The target was a bacterial DUF5655 domain-containing protein.

Target sequence: MLFDHLRDEVMRLDAGITQEVLKLYIAFKAETNFVDVVPQKSRLRLSLNMQFHELVDPKGIAKDVTNVGRWGNGDVEIGFSDLAQLPYIMGLIRQAFEKQMESALV

Starting nanobody, numbered sequentially rather than by an antibody scheme: QVQLVESGGGSVQPGESLRLSCQASGRSLDLFGMAWYRQAPGKQRELVARIMEGGDTNYGDSAWGRFTISRDNTRNTVYLQMTSLNVEDTAVYYCNGVAFDEDDLDIEEDYWGRGTQVTVSS

Computed backbone of the complex, before any changes:
Amino acid sequence: MLFDHLRDEVMRLDAGITQEVLKLYIAFKAETNFVDVVPQKSRLRLSLNMQFHELVDPKGIAKDVTNVGRWGNGDVEIGFSDLAQLPYIMGLIRQAFEKQMESALV
Amino acid sequence: QVQLVESGGGSVQPGESLRLSCQASGRSLDLFGMAWYRQAPGKQRELVARIMEGGDTNYGDSAWGRFTISRDNTRNTVYLQMTSLNVEDTAVYYCNGVAFDEDDLDIEEDYWGRGTQVTVSS
């Protein structure tokens, strides 16, 4: 199941990460949510809590949702439907986690 | 059908506070992600604050720890508490709500209020 694989990898990023299961989505949290997951019919929709311009995404799979009134905390949206993409997608999720843990502006 | 109506805007002096309210009608907000955006003259619309259905909040760079978003689902209302206002906060502030269709999470619907003016000037 795609979600079980994703959950296991996200929780492995750091021992302090928690999961909150809500009615329509799952939030993975450090200081606050850094990735939210909406289970859709043919994919998992991911929202990364970071600015789009800060994301390093050489394959260009993320969608820029800056300032468009799209569901989710953050400016990065990803569709996840192919288990083979999990290692790459985890690289993107790690960026959101690390940005949140760095929180310092200087 | 959802209608969002903002209130609480007005003119204030630098350093003062305002509280904006966004009242929803038509549907309960308990399954909505809610946000405040603003648009200053000559600028692009930008996120001020967002609050997820589960209560997680996110703030735009412009808020700088001065603004607080909150929700009261029993009153079907979202608030933006703004403190330490300065001239650069002058803008029209818009309430935004996003919900998935309750029978189809592939369908996302977004709603916008008409906006409320906030003017900060000495």
């Amino acid at each position: 199941m795609l979600f079980d694989h994703l959950r296991d990898e996200v929780m492995r990023l750091d021992a302090g990460i928690t999961q909150e299961v809500l009615k329509l989505y799952i939030a993975f949290k450090a200081e606050t949510n850094f990735v939210d997951v909406v289970p859709q019919k043919s994919r998992l929709r991911l929202s990364l809590n970071m600015q789009f311009h800060e994301l390093v995404d050489p394959k260009g799979i993320a969608k820029d949702v800056t300032n468009v009134g799209r569901w989710g905390n953050g400016d990065v949206e990803i569709g996840f439907s192919d288990l083979a993409q999990l290692p790459y997608i985890m690289g993107l999720i790690r960026q959101a986690f690390e940005k949140q843990m760095e929180s310092a502006l200087v | 059908q959802v209608q969002l109506v903002e209130s609480g805007g007005g003119s204030v002096q630098p350093g003062e506070s305002l509280r904006l309210s966004c009242q929803a009608s038509g549907r309960s907000l308990d399954l909505f992600g809610m946000a405040w955006y603003r648009q200053a003259p000559g600028k692009q619309r930008e996120l001020v604050a967002r609050i997820m259905e589960g209560g997680d909040t996110n703030y735009g760079d412009s808020a700088w720890g001065r603004f607080t978003i909150s929700r009261d689902n029993t009153r079907n209302t979202v608030y933006l508490q703004m403190t330490s206002l300065n001239v650069e906060d002058t803008a029209v502030y818009y309430c935004n709500g996003v919900a998935f269709d309750e029978d189809d999470l592939d369908i996302e619907e977004d709603y916008w209020g008409r906006g409320t003016q906030v003017t900060v000037s000495s």

All structures and binding outcomes here were predicted, with no affinity measurements behind them.

The first design combined F100Y and D106E in the binder's CDR3, and the modelled interaction became much weaker. Phe100 had rested against the target's Val38, Arg45 and Trp71, while Asp106 had hydrogen-bonded to the backbone of target Lys41. The variant could not be placed reliably. An added hydroxyl or a longer acid may have been too much for a close fit.

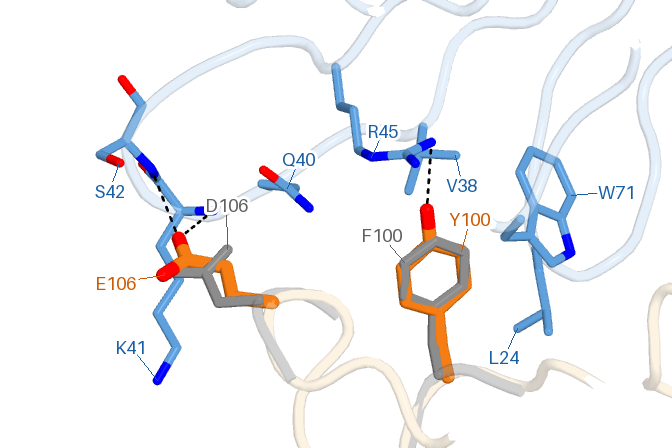
F100Y and D106E near target Val38, Lys41, Arg45 and Trp71, with old side chains gray, new ones orange and target residues blue. Each close-up shows one of several predicted models, with close polar atoms joined by dashes; some don't hold up in repeat predictions, and the text doesn't count them.

G33S in CDR1 and G54D in CDR2 weakened the modelled interaction relative to the start. Ser33 made fuller contact with target Trp71. Asp54, however, exchanged glycine's backbone hydrogen bond to target Tyr25 for a salt bridge with target Lys29, bringing its charge near target Glu20. That repulsion, or binder Tyr37 losing its hold on target Gly69, may have outweighed the gains.

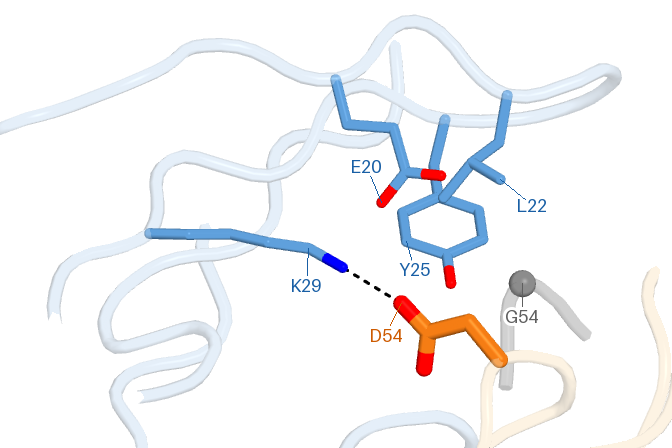
G54D beside target Glu20, Leu22, Tyr25 and Lys29.

With E53I and D106Y, the modelled interaction was far weaker. Glu53 in CDR2 had lain against target Tyr25 and Trp71, hydrogen-bonding to the latter. An isoleucine side chain cannot make that bond, and tyrosine put a bulky ring where a short acid had met target Lys41. No dependable structure emerged to show which mattered more.

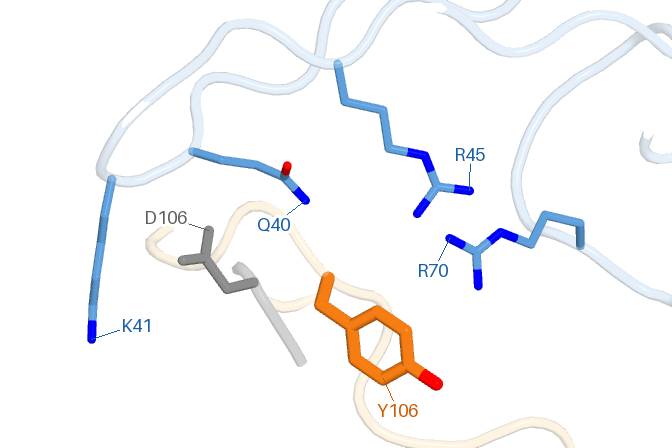
D106Y laid onto the earlier pose, near target Gln40, Lys41, Arg45 and Arg70.

Pairing D56P with D106L also weakened the modelled interaction greatly. Asp56 in CDR2 had formed a salt bridge with target Lys29 and touched target Asn33, although the target's acidic Glu20 and Asp36 lay close. Both replacements removed a carboxylate, and proline also restricts the backbone. Either effect could have hurt, but the variant's placement was uncertain.

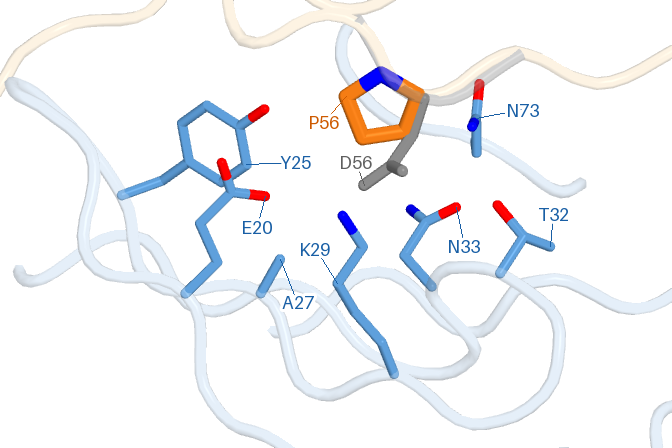
D56P laid onto the earlier pose, near target Glu20, Lys29 and Asn33.

L31H and D56N gave a much weaker modelled interaction. In CDR1, His31 kept leucine's contact with target Lys23 and also reached Leu24. Asn56 hydrogen-bonded to target Thr32 and Asn33 but gave up the salt bridge to Lys29, and binder Met52 came away from target Tyr25. The charge at position 56 may have been worth keeping despite its acidic neighbours.

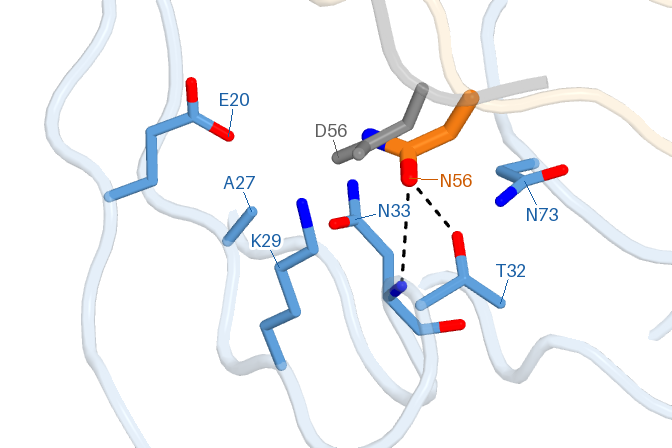
D56N among target Glu20, Lys29, Thr32 and Asn33.

The next design carried N58H and D106S, and its modelled interaction was far weaker. Asn58 in CDR2 had hydrogen-bonded to target Asn49 and leaned on target Asn73. A histidine ring may have fitted that polar spot poorly, or serine may have failed to hold the backbone of target Lys41. The new contacts could not be established.

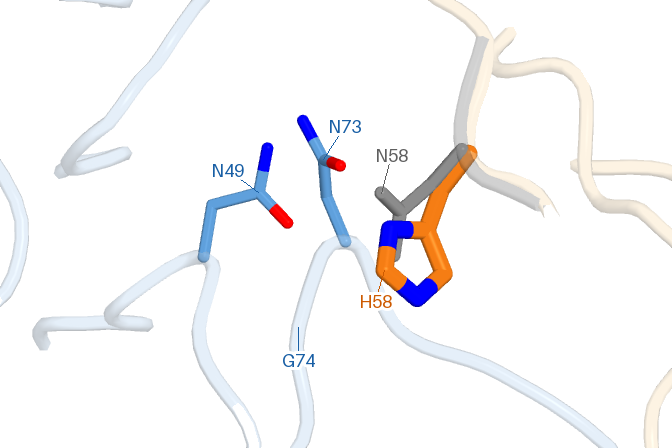
N58H beside target Asn49, Asn73 and Gly74.

T57I in CDR2 and A99G in CDR3 made the modelled interaction stronger. Ile57 only grazed target Thr32 and Asn73, as threonine had, and Gly99 brushed target Trp71 where alanine had made no steady contact. Binder Asp61 even lost its hydrogen bond to target Gln51, so the contacts did not explain the gain. Both replacements were carried forward in the new running best.

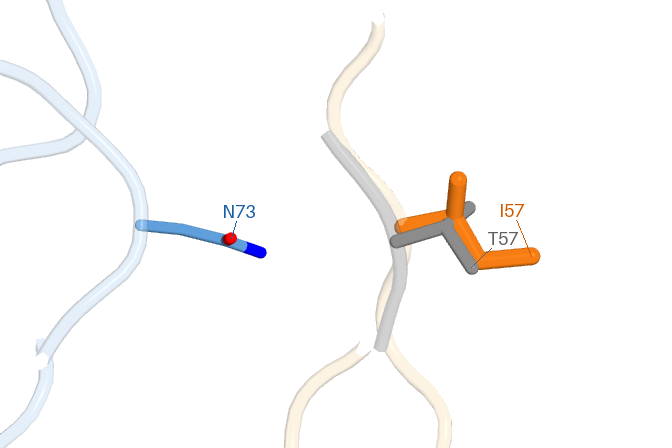
T57I near target Asn73.

On that background, N58L and V98P left the modelled interaction much weaker. Leucine lacked the amide with which Asn58 had bonded to target Asn49. Val98 had sat against target Trp71, and a proline there could have distorted the base of CDR3. Both explanations remained inferences, since the complex had no reliable arrangement.

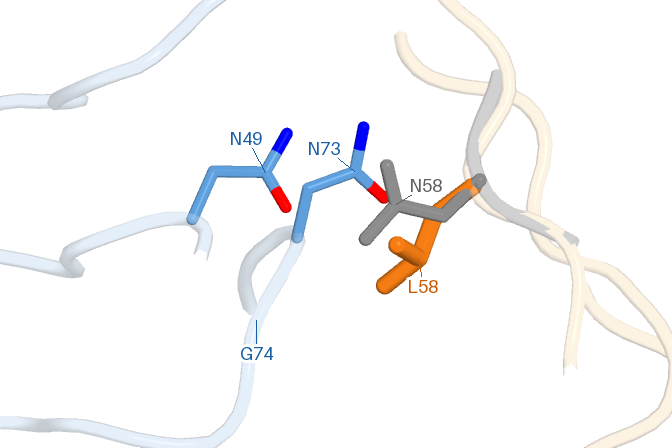
N58L laid onto the earlier pose, beside target Asn49, Asn73 and Gly74.

R50T together with E53I weakened the modelled interaction sharply. Arg50 in CDR2 had hydrogen-bonded to the backbone of target Gly72 and lain against Asn73, probably beyond a threonine's reach. Isoleucine again removed the group through which Glu53 could bond to target Trp71. As with the earlier E53I design, no trustworthy binding position was found.

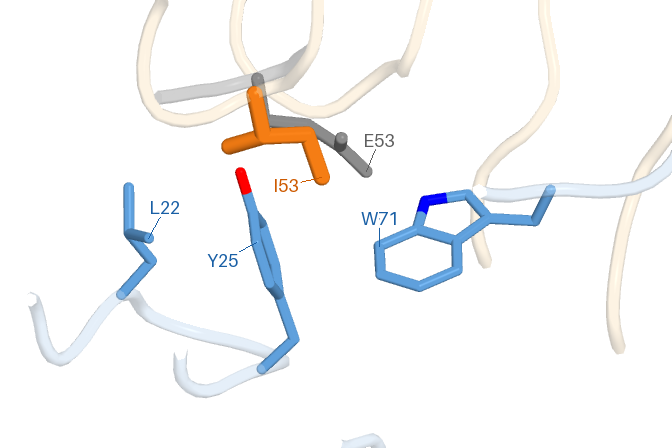
E53I laid onto the earlier pose, near target Leu22, Tyr25 and Trp71.

When N58V was combined with N96A, the modelled interaction again became far weaker. Asn96 in CDR3 had only skimmed target Gly69, whereas Asn58 had bonded to target Asn49. The variant's contacts were unresolved. Histidine, leucine and valine at position 58 had all accompanied large losses, suggesting a need for the small amide, though none was tested alone.

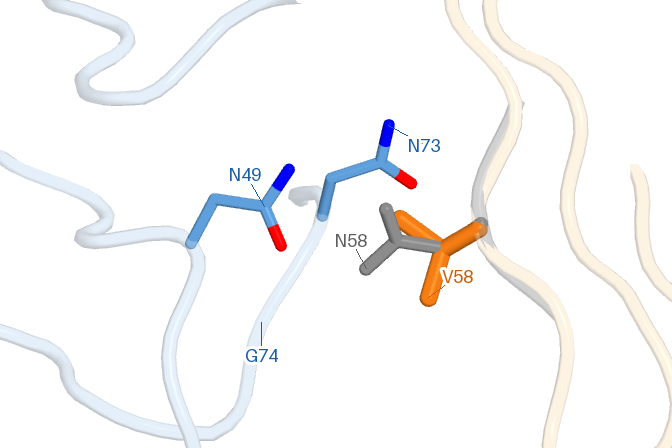
N58V laid onto the earlier pose, beside target Asn49, Asn73 and Gly74.

N96Q and V98A, both in CDR3, strengthened the modelled interaction. Gln96 settled against target Gly69 and hydrogen-bonded to its backbone, plausibly because an extra methylene brought the amide within reach. Ala98 kept valine's contact with target Trp71. The gain came even though binder Met52 left target Tyr25 and binder Glu108 neared the like-charged target Glu77. This design became the running best.

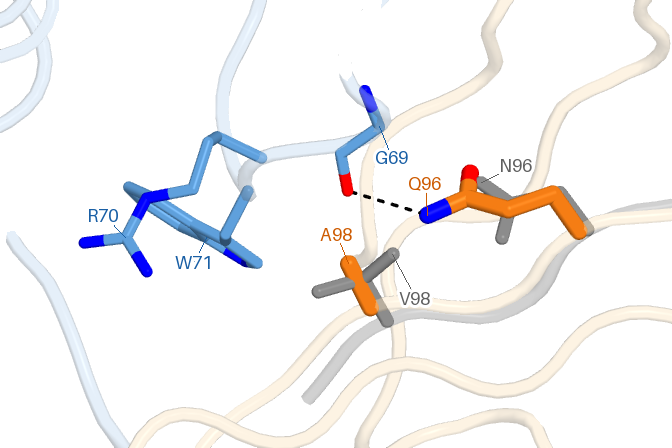
N96Q and V98A beside target Gly69, Arg70 and Trp71.

D56E, with the reversal Q96N, produced a weaker modelled interaction. Glu56 still touched target Thr32 and Asn33, but lacked aspartate's salt bridge to target Lys29 and its backbone hydrogen bond to target Asn73. Asn96 lost the bond to target Gly69. That fitted the idea that position 96 needed glutamine's length, although either replacement could have been responsible.

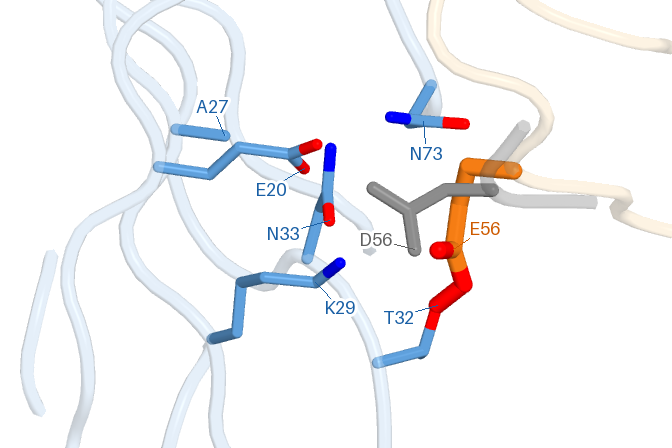
D56E among target Lys29, Thr32, Asn33 and Asn73.

D56E was then paired with the reversal I57T, and the modelled interaction was again weaker than in the running best. This time Glu56 kept the salt bridge to target Lys29, while Thr57 made only glancing contact with target Asn73. Both glutamate designs lost the bond from the position 56 backbone to Asn73, so geometry may have mattered there as well as charge.

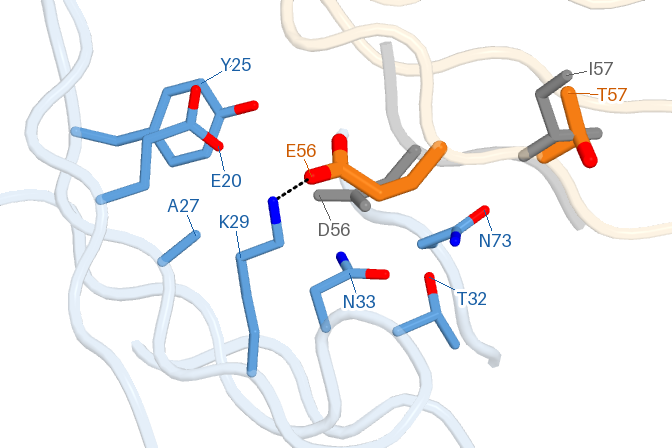
D56E and I57T near target Lys29, Thr32, Asn33 and Asn73.

After D56Q and L105Y, the modelled interaction was much weaker. Neutral Gln56 lost the links to target Lys29 and Asn73. In CDR3, Leu105 had nestled among target Leu24, Val38 and Pro39. Tyrosine kept the Leu24 contact and the backbone bond to target Gln40 but left the rest, suggesting that this nonpolar patch suited a branched side chain better than a flat ring.

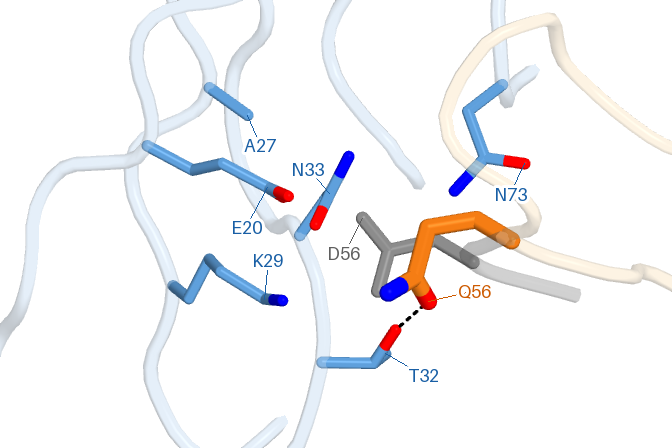
D56Q among target Glu20, Lys29, Thr32, Asn33 and Asn73.

A design with L31Y and G99D showed a large weakening of the modelled interaction. Tyr31 only brushed target Lys23, against which leucine had sat firmly, and Asp99 remained at the edge of target Trp71. Binder Glu53, Asp56 and Asn58 lost hydrogen bonds to target Trp71, Asn73 and Asn49, respectively. The larger side chains may have shifted how CDR2 was seated.

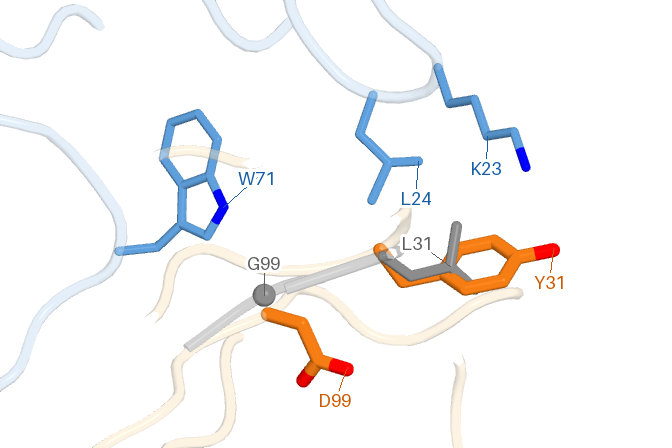
L31Y and G99D near target Lys23, Leu24 and Trp71.

With G33R in CDR1 and D110S in CDR3, the modelled interaction grew stronger. Gly33 had scarcely met target Trp71, whereas Arg33 lay against it and hydrogen-bonded to the backbone of target Arg70 and Gly72. Arginine suits such a loop, offering a long surface to the ring and donors to exposed carbonyls. Binder Arg50 moved its bonding from Gly72 to the backbone of target Asn73 and Gly74. Ser110, like the aspartate, hardly contacted target Gly69, so Arg33 seemed the likelier contributor, though it was not tested alone. Both replacements entered the running best.

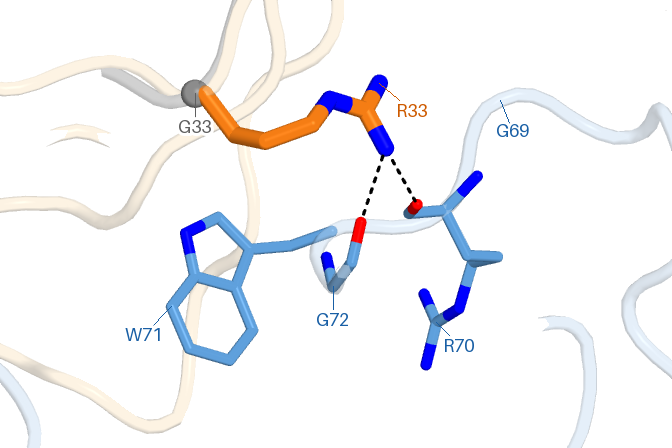
G33R beside target Gly69, Arg70, Trp71 and Gly72.

L31V and D106P made the modelled interaction far weaker. The shorter Val31 lost contact with target Lys23. Pro106 touched target Val38 instead of bonding to Lys41, and binder Asp104 lost its salt bridge to that lysine. Binder Arg33 and Phe100 also drew away from target Trp71 and Arg45, respectively, suggesting that the disturbance had spread.

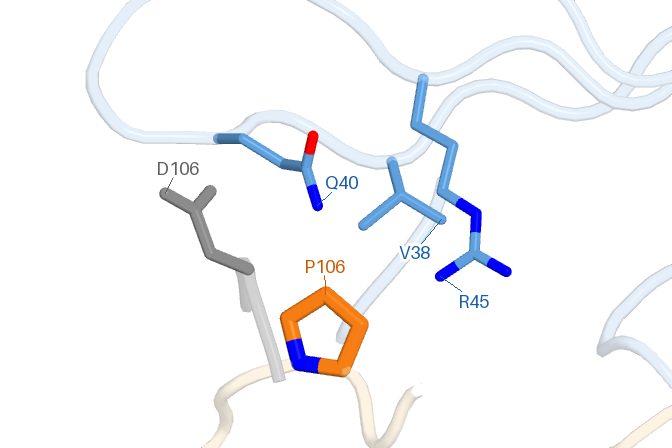
D106P near target Val38, Gln40 and Arg45, with the old binder laid onto the new pose.

The best design overall carried G33R, T57I, N96Q, V98A, A99G and D110S, and its modelled interaction was much stronger than that of the starting nanobody.

Final sequence: QVQLVESGGGSVQPGESLRLSCQASGRSLDLFRMAWYRQAPGKQRELVARIMEGGDINYGDSAWGRFTISRDNTRNTVYLQMTSLNVEDTAVYYCQGAGFDEDDLDIEESYWGRGTQVTVSS

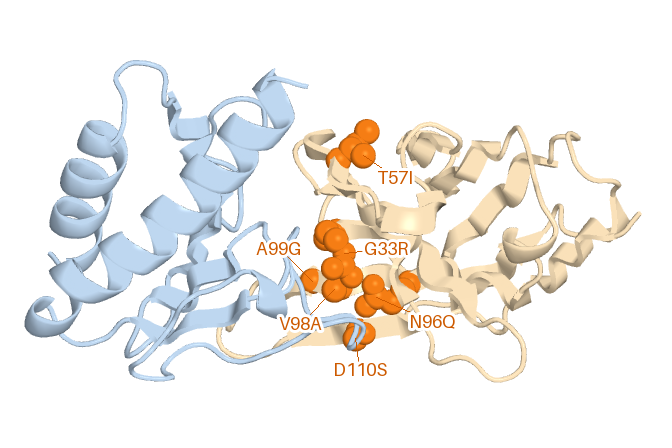
The whole final complex, with the target pale blue, the binder pale orange and side chains that differ from the start as orange spheres.

The predictions favored a binder that surrounded target Trp71 and hydrogen-bonded to the loop backbone from target Gly69 to Gly74. Binder Arg33, Met52, Glu53, Ala98 and Phe100 met the tryptophan, while long polar side chains at binder positions 33, 50 and 96 reached the backbone. Around this centre, acids matched the target's basic residues: binder Asp56, Glu102 and Asp104 paired with target Lys29, Lys23 and Lys41, respectively, and binder Glu108 with target Arg45 and Arg70.

They also favored keeping leucine at binder positions 31 and 105, asparagine at 58, and short aspartates at 56 and 106. Because replacements came in pairs, each single-position preference remained tentative. On that evidence, the changes to avoid were lengthening or neutralizing those aspartates, swapping the leucines for rings, making Glu53 or Asn58 nonpolar, and putting proline at binder position 56, 98 or 106.